How does a small helical protein grip a surface where acidic side chains sit right beside greasy ones? The target here, a DinB-like domain-containing protein from Sporosarcina, poses that problem across a patch of helix and loop. A binder has to cover the nonpolar groups without leaving nearby charges stripped of water and short of partners.

The target sequence is: MGALQQFSMARGYTLGLVKRVDEQVWDAQPEGFSNTIRWNVGHIYSLTEDLLNRAMNDYPVDKLEWAEFFAPGTSPSTWPSTPPAKEELFAAMKDQGKRISQLTEQQLVHQLSTPISIGKFITMETAEEVLQFLTWHEGMHAGLIDGLLKVNK

The starting minibinder, 71 residues long, is: MTEKEKIIAEFKRRLAEVAKKAKNKEEFEREFNKVFQEYRRKASKIDPKFNDTILAVAVKEFRERLPTFPN

Predicted starting complex, target first:
Amino acid sequence: MGALQQFSMARGYTLGLVKRVDEQVWDAQPEGFSNTIRWNVGHIYSLTEDLLNRAMNDYPVDKLEWAEFFAPGTSPSTWPSTPPAKEELFAAMKDQGKRISQLTEQQLVHQLSTPISIGKFITMETAEEVLQFLTWHEGMHAGLIDGLLKVNK
Amino acid sequence: MTEKEKIIAEFKRRLAEVAKKAKNKEEFEREFNKVFQEYRRKASKIDPKFNDTILAVAVKEFRERLPTFPN
Repeated sequence: MGALQQFSMARGYTLGLVKRVDEQVWDAQPEGFSNTIRWNVGHIYSLTEDLLNRAMNDYPVDKLEWAEFFAPGTSPSTWPSTPPAKEELFAAMKDQGKRISQLTEQQLVHQLSTPISIGKFITMETAEEVLQFLTWHEGMHAGLIDGLLKVNK
Repeated sequence: MTEKEKIIAEFKRRLAEVAKKAKNKEEFEREFNKVFQEYRRKASKIDPKFNDTILAVAVKEFRERLPTFPN
């Protein structure tokens, strides 16, 4: 219950930031930044798809090919081809938010048969704990997006 | 061949079958995801790090086969 509300708040904040961004700003990489707004939006999306797919039996990965652009360890400098368009990323983020908003309490309390660890910092044992991590993760990257917007004004 | 190597080989064979049978991008994505989820669950039962290996294999296979569909 609370986890879905907090995720919805974080996604709403991200979508609000992204909605106002001009296309050429999406790929600006100021000195001191390792990536771009486009990468951060794609990274939020791709990691959320991956971890929810791992946490639940009934969450298929959409846009699996986007992991090549946005999975951990990728960057704009190593993109293999033309990345997804701003409109595609925005639509995908809205769709993902809708799919997540429809998760049931039964799906969220589902106990993972194999817990998910992020380094030695956290081990997650339920789908709800994974969603809580993803909410924090999105907030961190939304902060980076906001910073990139401010620097590129 | 190790158990992990056998699973990877089987996974790749199953993905190749999906690519041969799929008539369009939507069918390919749907059937690919079914096989992918099956092998992620198998990997997780053996070793959590193997789950990441299955993901890496899936991404490479998906990238290499997806451009062959007309849409």

All structures and binding effects here are computed estimates that only experiments could confirm. Each trial makes one swap in the binder and compares it with the parent sequence, meaning the best design so far.

Q: Arg63, in the binder's third helix, rests against the target's Glu68 and forms a salt bridge with it. Is arginine 63 to tyrosine likely to make the binder stickier?

A: No, likely less sticky, so the parent sequence stands. The variant has no reliable modelled placement on the target, leaving its contacts unknown. A broad, rigid ring may fit poorly where a flexible chain lay.

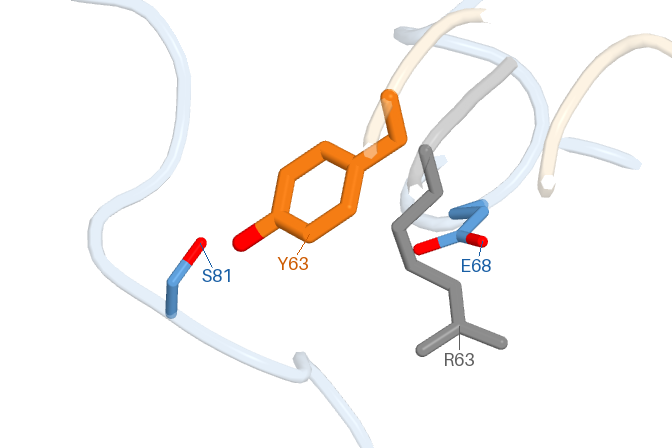
Arginine 63 to tyrosine near target Glu68 and Ser81, with the old side chain in gray, the new one in orange and target residues in blue. In every panel, a dashed line is a polar contact in that particular model; the text follows the consensus of the predictions, so the two can differ.

Q: Phe62, also in the third helix, lies against the target's Leu64 and Glu65. Is phenylalanine 62 to leucine an upgrade?

A: No, more of a predicted sidegrade, and Phe62 stays. Leucine reaches the same target residues, which suggests that this spot needs nonpolar bulk but not necessarily an aromatic ring.

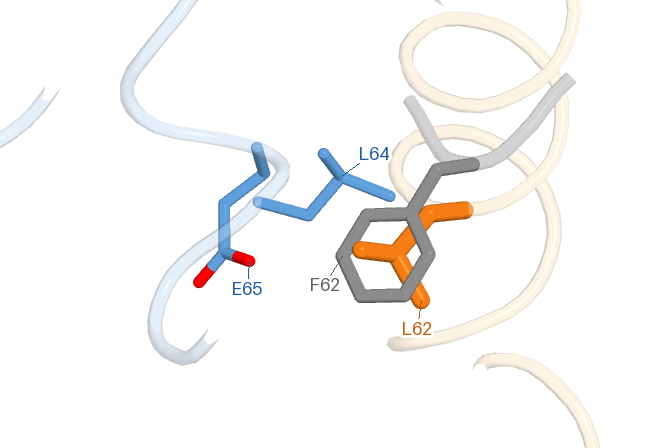
Phenylalanine 62 to leucine, with target Leu64 and Glu65.

Q: The binder's Arg63 pairs its positive charge with the target's Glu68. Is the arginine 63 to glutamate variant an improvement over the parent sequence?

A: No, it's a predicted step backward and is dropped. No dependable bound arrangement emerges. The swap would bring a negative charge close to the target's Glu65 and Glu68, so repulsion is a plausible cause.

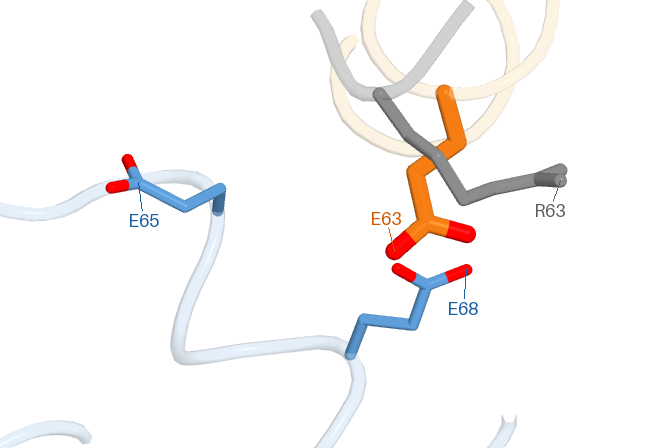
Arginine 63 to glutamate, overlaid on the parent's pose, with target Glu65 and Glu68.

Q: Leu55, in the binder's third helix, only grazes the target's Asp50 and Leu64. What does leucine 55 to tyrosine do to affinity?

A: It raises predicted affinity, and Tyr55 enters the parent sequence. The new side chain settles against the target's Asp50, Leu64 and Ala67. A longer reach combined with some polarity probably suits this meeting point of charged and nonpolar surface.

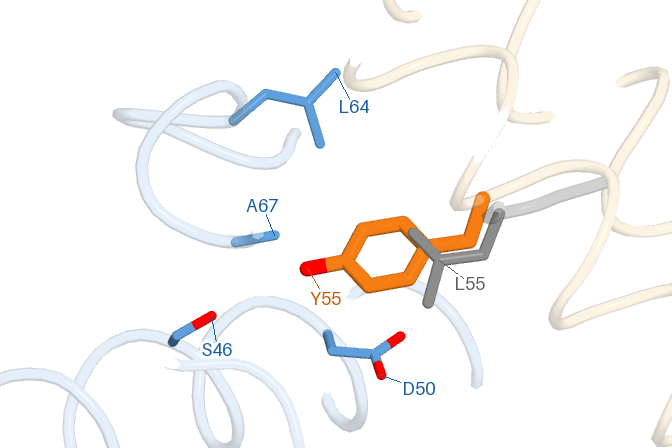
Leucine 55 to tyrosine, with target Ser46, Asp50, Leu64 and Ala67.

Q: Phe32, in the binder's second helix, leans on the target's Leu64. Does phenylalanine 32 to tryptophan make this a better binder?

A: No, a worse one by prediction, so Phe32 is kept. Tryptophan is larger, yet makes only faint contact with target Leu64, perhaps because its double ring cannot sit at the same angle. The binder's Gln37 gains a hydrogen bond to the backbone of target Asn57, apparently without making up the loss.

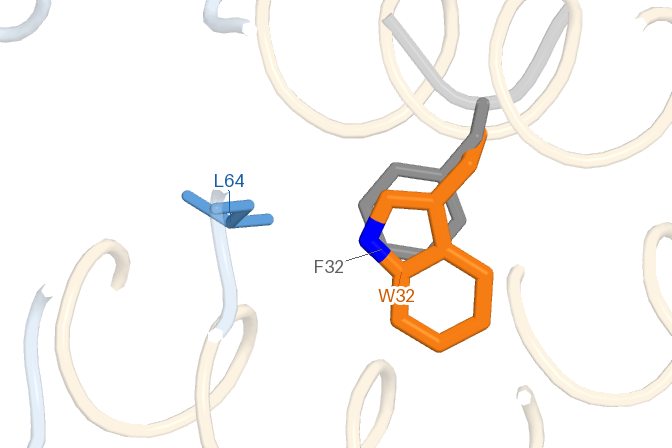
Phenylalanine 32 to tryptophan, with target Leu64.

Q: Ser44, in the second helix, makes a backbone hydrogen bond with Thr114 in a target loop. Does the serine 44 to glycine variant hold on more tightly?

A: Seemingly not; its modelled grip stays similar, and Ser44 remains. Glycine keeps the bond, which needs no side chain at this binder position. The binder's Gln37 again picks up a hydrogen bond to the backbone of target Asn57, with no evident net benefit.

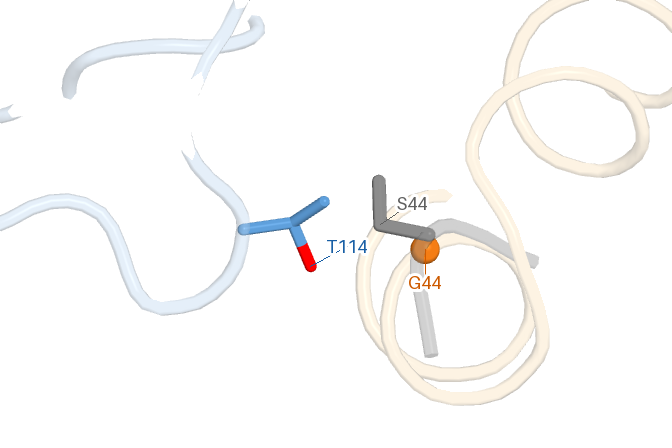
Serine 44 to glycine, with target Thr114.

Q: Asn33, in the second helix, touches the target's Pro60 and hydrogen bonds to the backbone of its Val61. Is asparagine 33 to tyrosine likely to make the binder stickier?

A: No, likely less sticky, and the swap is discarded. Tyrosine lies against target Leu64 in place of those contacts, and the binder's Gln37 loses a hydrogen bond to the backbone of target Met56. The exposed backbone of this loop seems better served by a small amide than by a large ring.

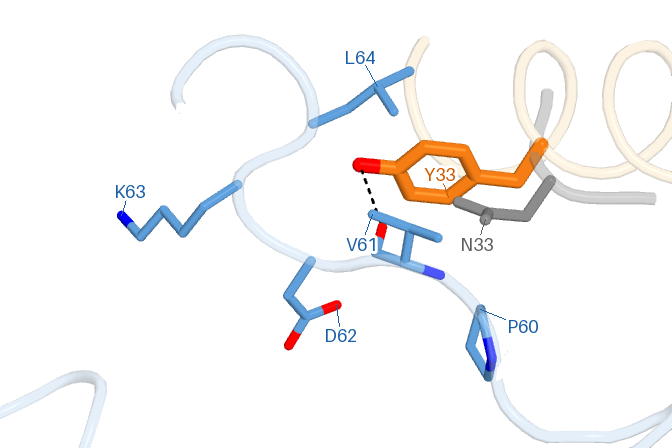
Asparagine 33 to tyrosine, with target Pro60, Val61, Asp62, Lys63 and Leu64.

Q: Lys49, in the third helix, has no lasting contact with the target. Is lysine 49 to glutamate an upgrade?

A: No, a sidegrade in the predictions, leaving the parent sequence as it is. Glutamate finds no regular partner on the target either. The position is probably too far from the interface for a charge reversal to matter.

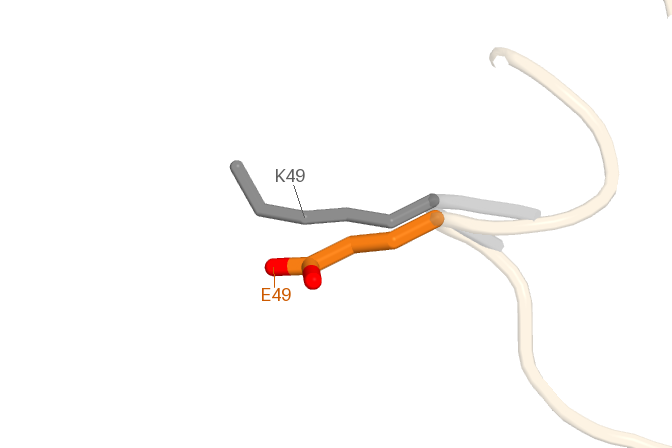
Lysine 49 to glutamate, with no target residue near enough to draw.

Q: The binder's Tyr55 covers the target's Asp50, Leu64 and Ala67. Is the tyrosine 55 to histidine variant an improvement over the parent sequence?

A: No, it's computed to be on par, and Tyr55 stays. Histidine's smaller ring rests only against target Asp50. That it does about as well suggests that a polar ring beside this acid may matter more than the full spread of nonpolar contact.

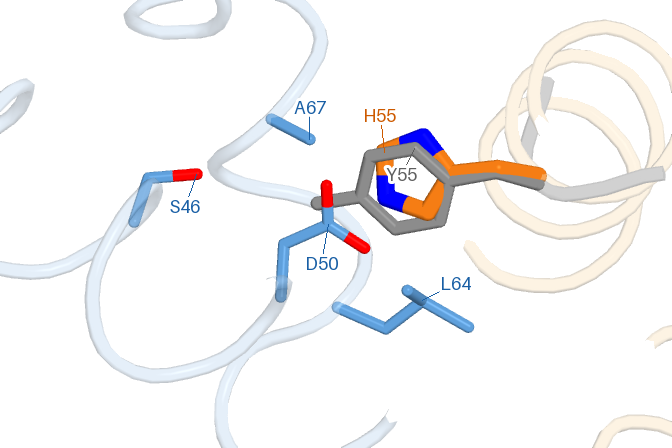
Tyrosine 55 to histidine, with target Ser46, Asp50, Leu64 and Ala67.

Q: In the current parent sequence, Arg63 lies along the target's Glu65 and Glu68 and forms a salt bridge with the latter. What does arginine 63 to valine do to affinity?

A: It raises computed affinity, and Val63 is carried forward. Valine still touches both glutamates, although the salt bridge is gone. Exposed salt bridges often contribute little, since water competes for the charges and a long side chain must give up its freedom. A compact, neutral residue may fit at less cost, without tyrosine's bulk or glutamate's repulsion.

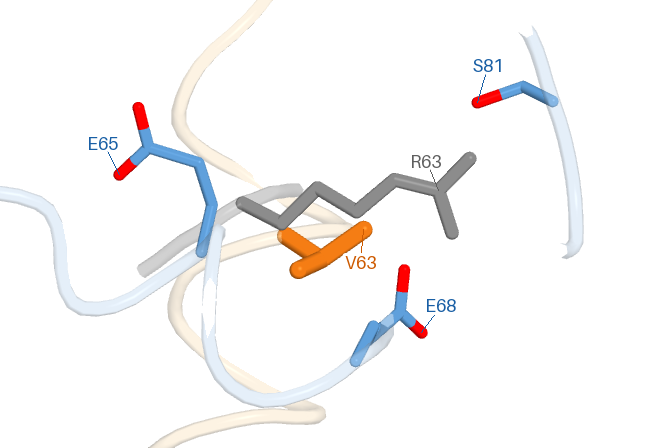
Arginine 63 to valine, with target Glu65, Glu68 and Ser81.

Q: With Val63 in place, the binder's Ser44 rests against the target's Thr114. Does serine 44 to glycine make a better binder in this setting?

A: No, it's predicted to be no different, so serine is retained. Glycine makes a backbone hydrogen bond with target Thr114. As before, the serine side chain appears to add little.

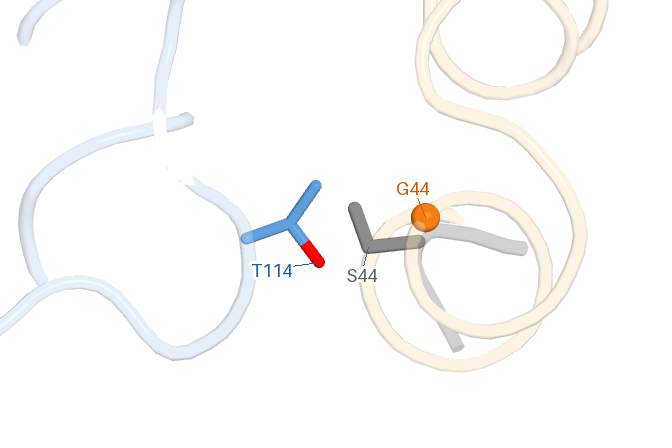
Serine 44 to glycine in the Val63 design, with target Thr114.

Q: The ring of the binder's Tyr55 still sits against the target's Asp50, Leu64 and Ala67. Does the tyrosine 55 to phenylalanine variant hold on more tightly?

A: Seemingly not; its predicted grip loosens greatly, and Tyr55 is kept. The variant cannot be placed on the target with confidence, though only a hydroxyl has been removed. Since histidine was tolerated and leucine did less well than tyrosine, the likely need is a polar group near target Asp50. This remains an inference, because no hydrogen bond from Tyr55 appears among the modelled contacts.

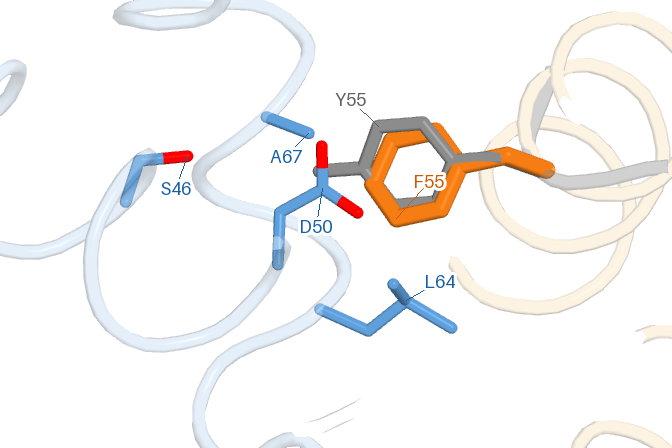
Tyrosine 55 to phenylalanine, overlaid on the parent's pose, with target Ser46, Asp50, Leu64 and Ala67.

Q: Arg41, in the binder's second helix, just brushes the target's Asn57. Is arginine 41 to glutamine likely to make the binder stickier?

A: No, likely unchanged, and the swap is not adopted. Glutamine does form a hydrogen bond with target Asn57. At the edge of an interface, such a bond may simply replace an equally good one with water.

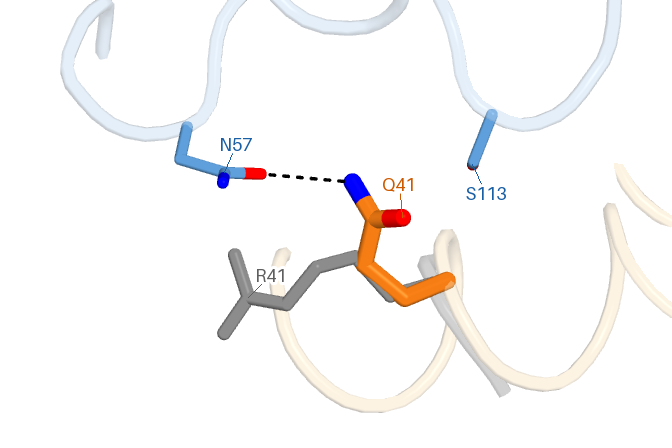
Arginine 41 to glutamine, with target Asn57 and Ser113.

Q: Phe36, in the second helix, now makes only light contact with the target's Asn53, Val61 and Leu64. Is phenylalanine 36 to leucine an upgrade?

A: Yes, a predicted upgrade, and Leu36 joins the parent sequence. Leucine touches the same residues just as lightly, and the gains appear nearby. The binder's Arg40 adds a hydrogen bond to the backbone of target Asp50, and its Tyr55 now reaches target Val61. The smaller side chain may give these neighbours room to settle closer.

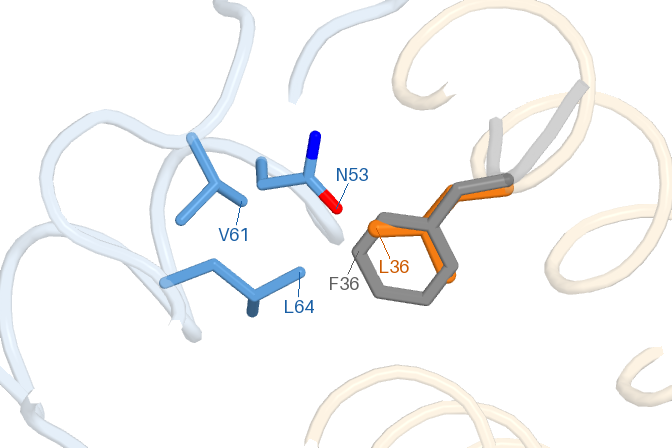
Phenylalanine 36 to leucine, with target Asn53, Val61 and Leu64.

Q: The binder's Lys49 still has no consistent partner on the target. Is the lysine 49 to alanine variant an improvement over the parent sequence?

A: No, it's expected to be on par, and Lys49 stays. Alanine also remains clear of the target. With positive, negative and neutral residues faring alike, this position seems to have little say in binding.

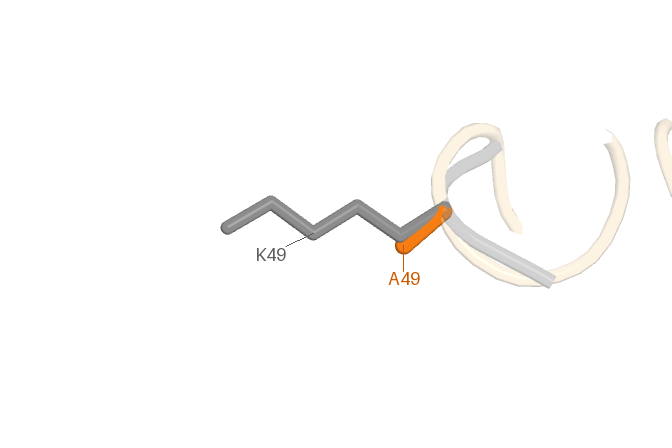
Lysine 49 to alanine, with no target residue close enough to show.

Q: Leu66, in the binder's third helix, rests on the target's Glu65. What does leucine 66 to methionine do to affinity?

A: It leaves predicted affinity about the same, so Leu66 is retained. The more flexible methionine keeps no steady hold on the target, which suggests that leucine's contact is a minor one.

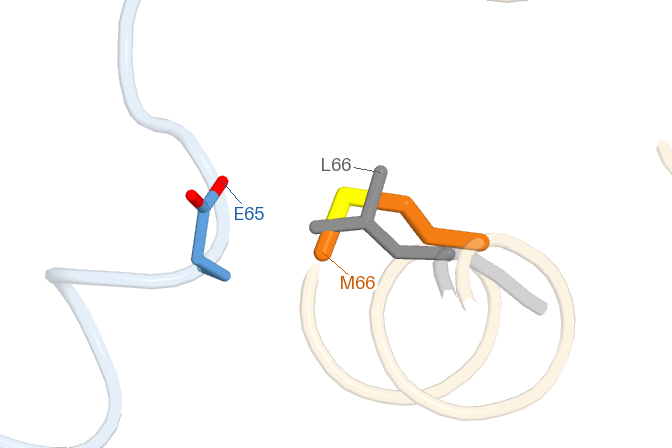
Leucine 66 to methionine, with target Glu65.

The best design overall combines leucine 55 to tyrosine, arginine 63 to valine and phenylalanine 36 to leucine. It is predicted to bind far better than the starting design, and its interface is modelled with confidence.

Its sequence is: MTEKEKIIAEFKRRLAEVAKKAKNKEEFEREFNKVLQEYRRKASKIDPKFNDTIYAVAVKEFVERLPTFPN

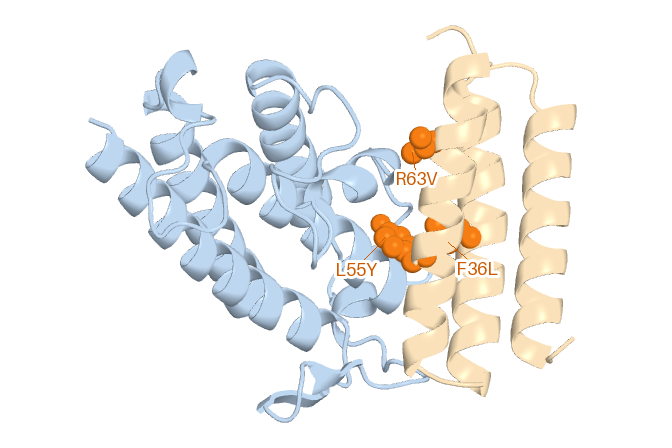
The whole final complex, with the target in pale blue, the binder in pale orange and the side chains that differ from the start as orange spheres.

For this target, the predictions favor a nonpolar cover over its Leu64, supplied by the binder's Phe32, Tyr55, Val59 and Phe62. Leucine serves about as well at binder position 62, and does better than phenylalanine at 36. Position 55 is especially sensitive and prefers a ring with a polar group, tyrosine or histidine, beside target Asp50. Position 63, facing target Glu65 and Glu68, does best with compact, neutral valine.

Polar contacts complete the modelled interface. The binder's Asn33 hydrogen bonds to the backbone of target Val61, and its Gln37 to that of target Met56 and Asn57. Its Arg40 forms a salt bridge with target Asp50 and a hydrogen bond with target Asn53, while its Asp52 pairs with target Arg54. Of these, only Asn33 was swapped, so the value of the others is inferred from structure alone.

Binder positions 41, 44, 49 and 66 tolerate the swaps tried but gain nothing from them. The predictions argue against tryptophan at binder position 32, tyrosine at 33, tyrosine or glutamate at 63 and, most strongly, phenylalanine at 55.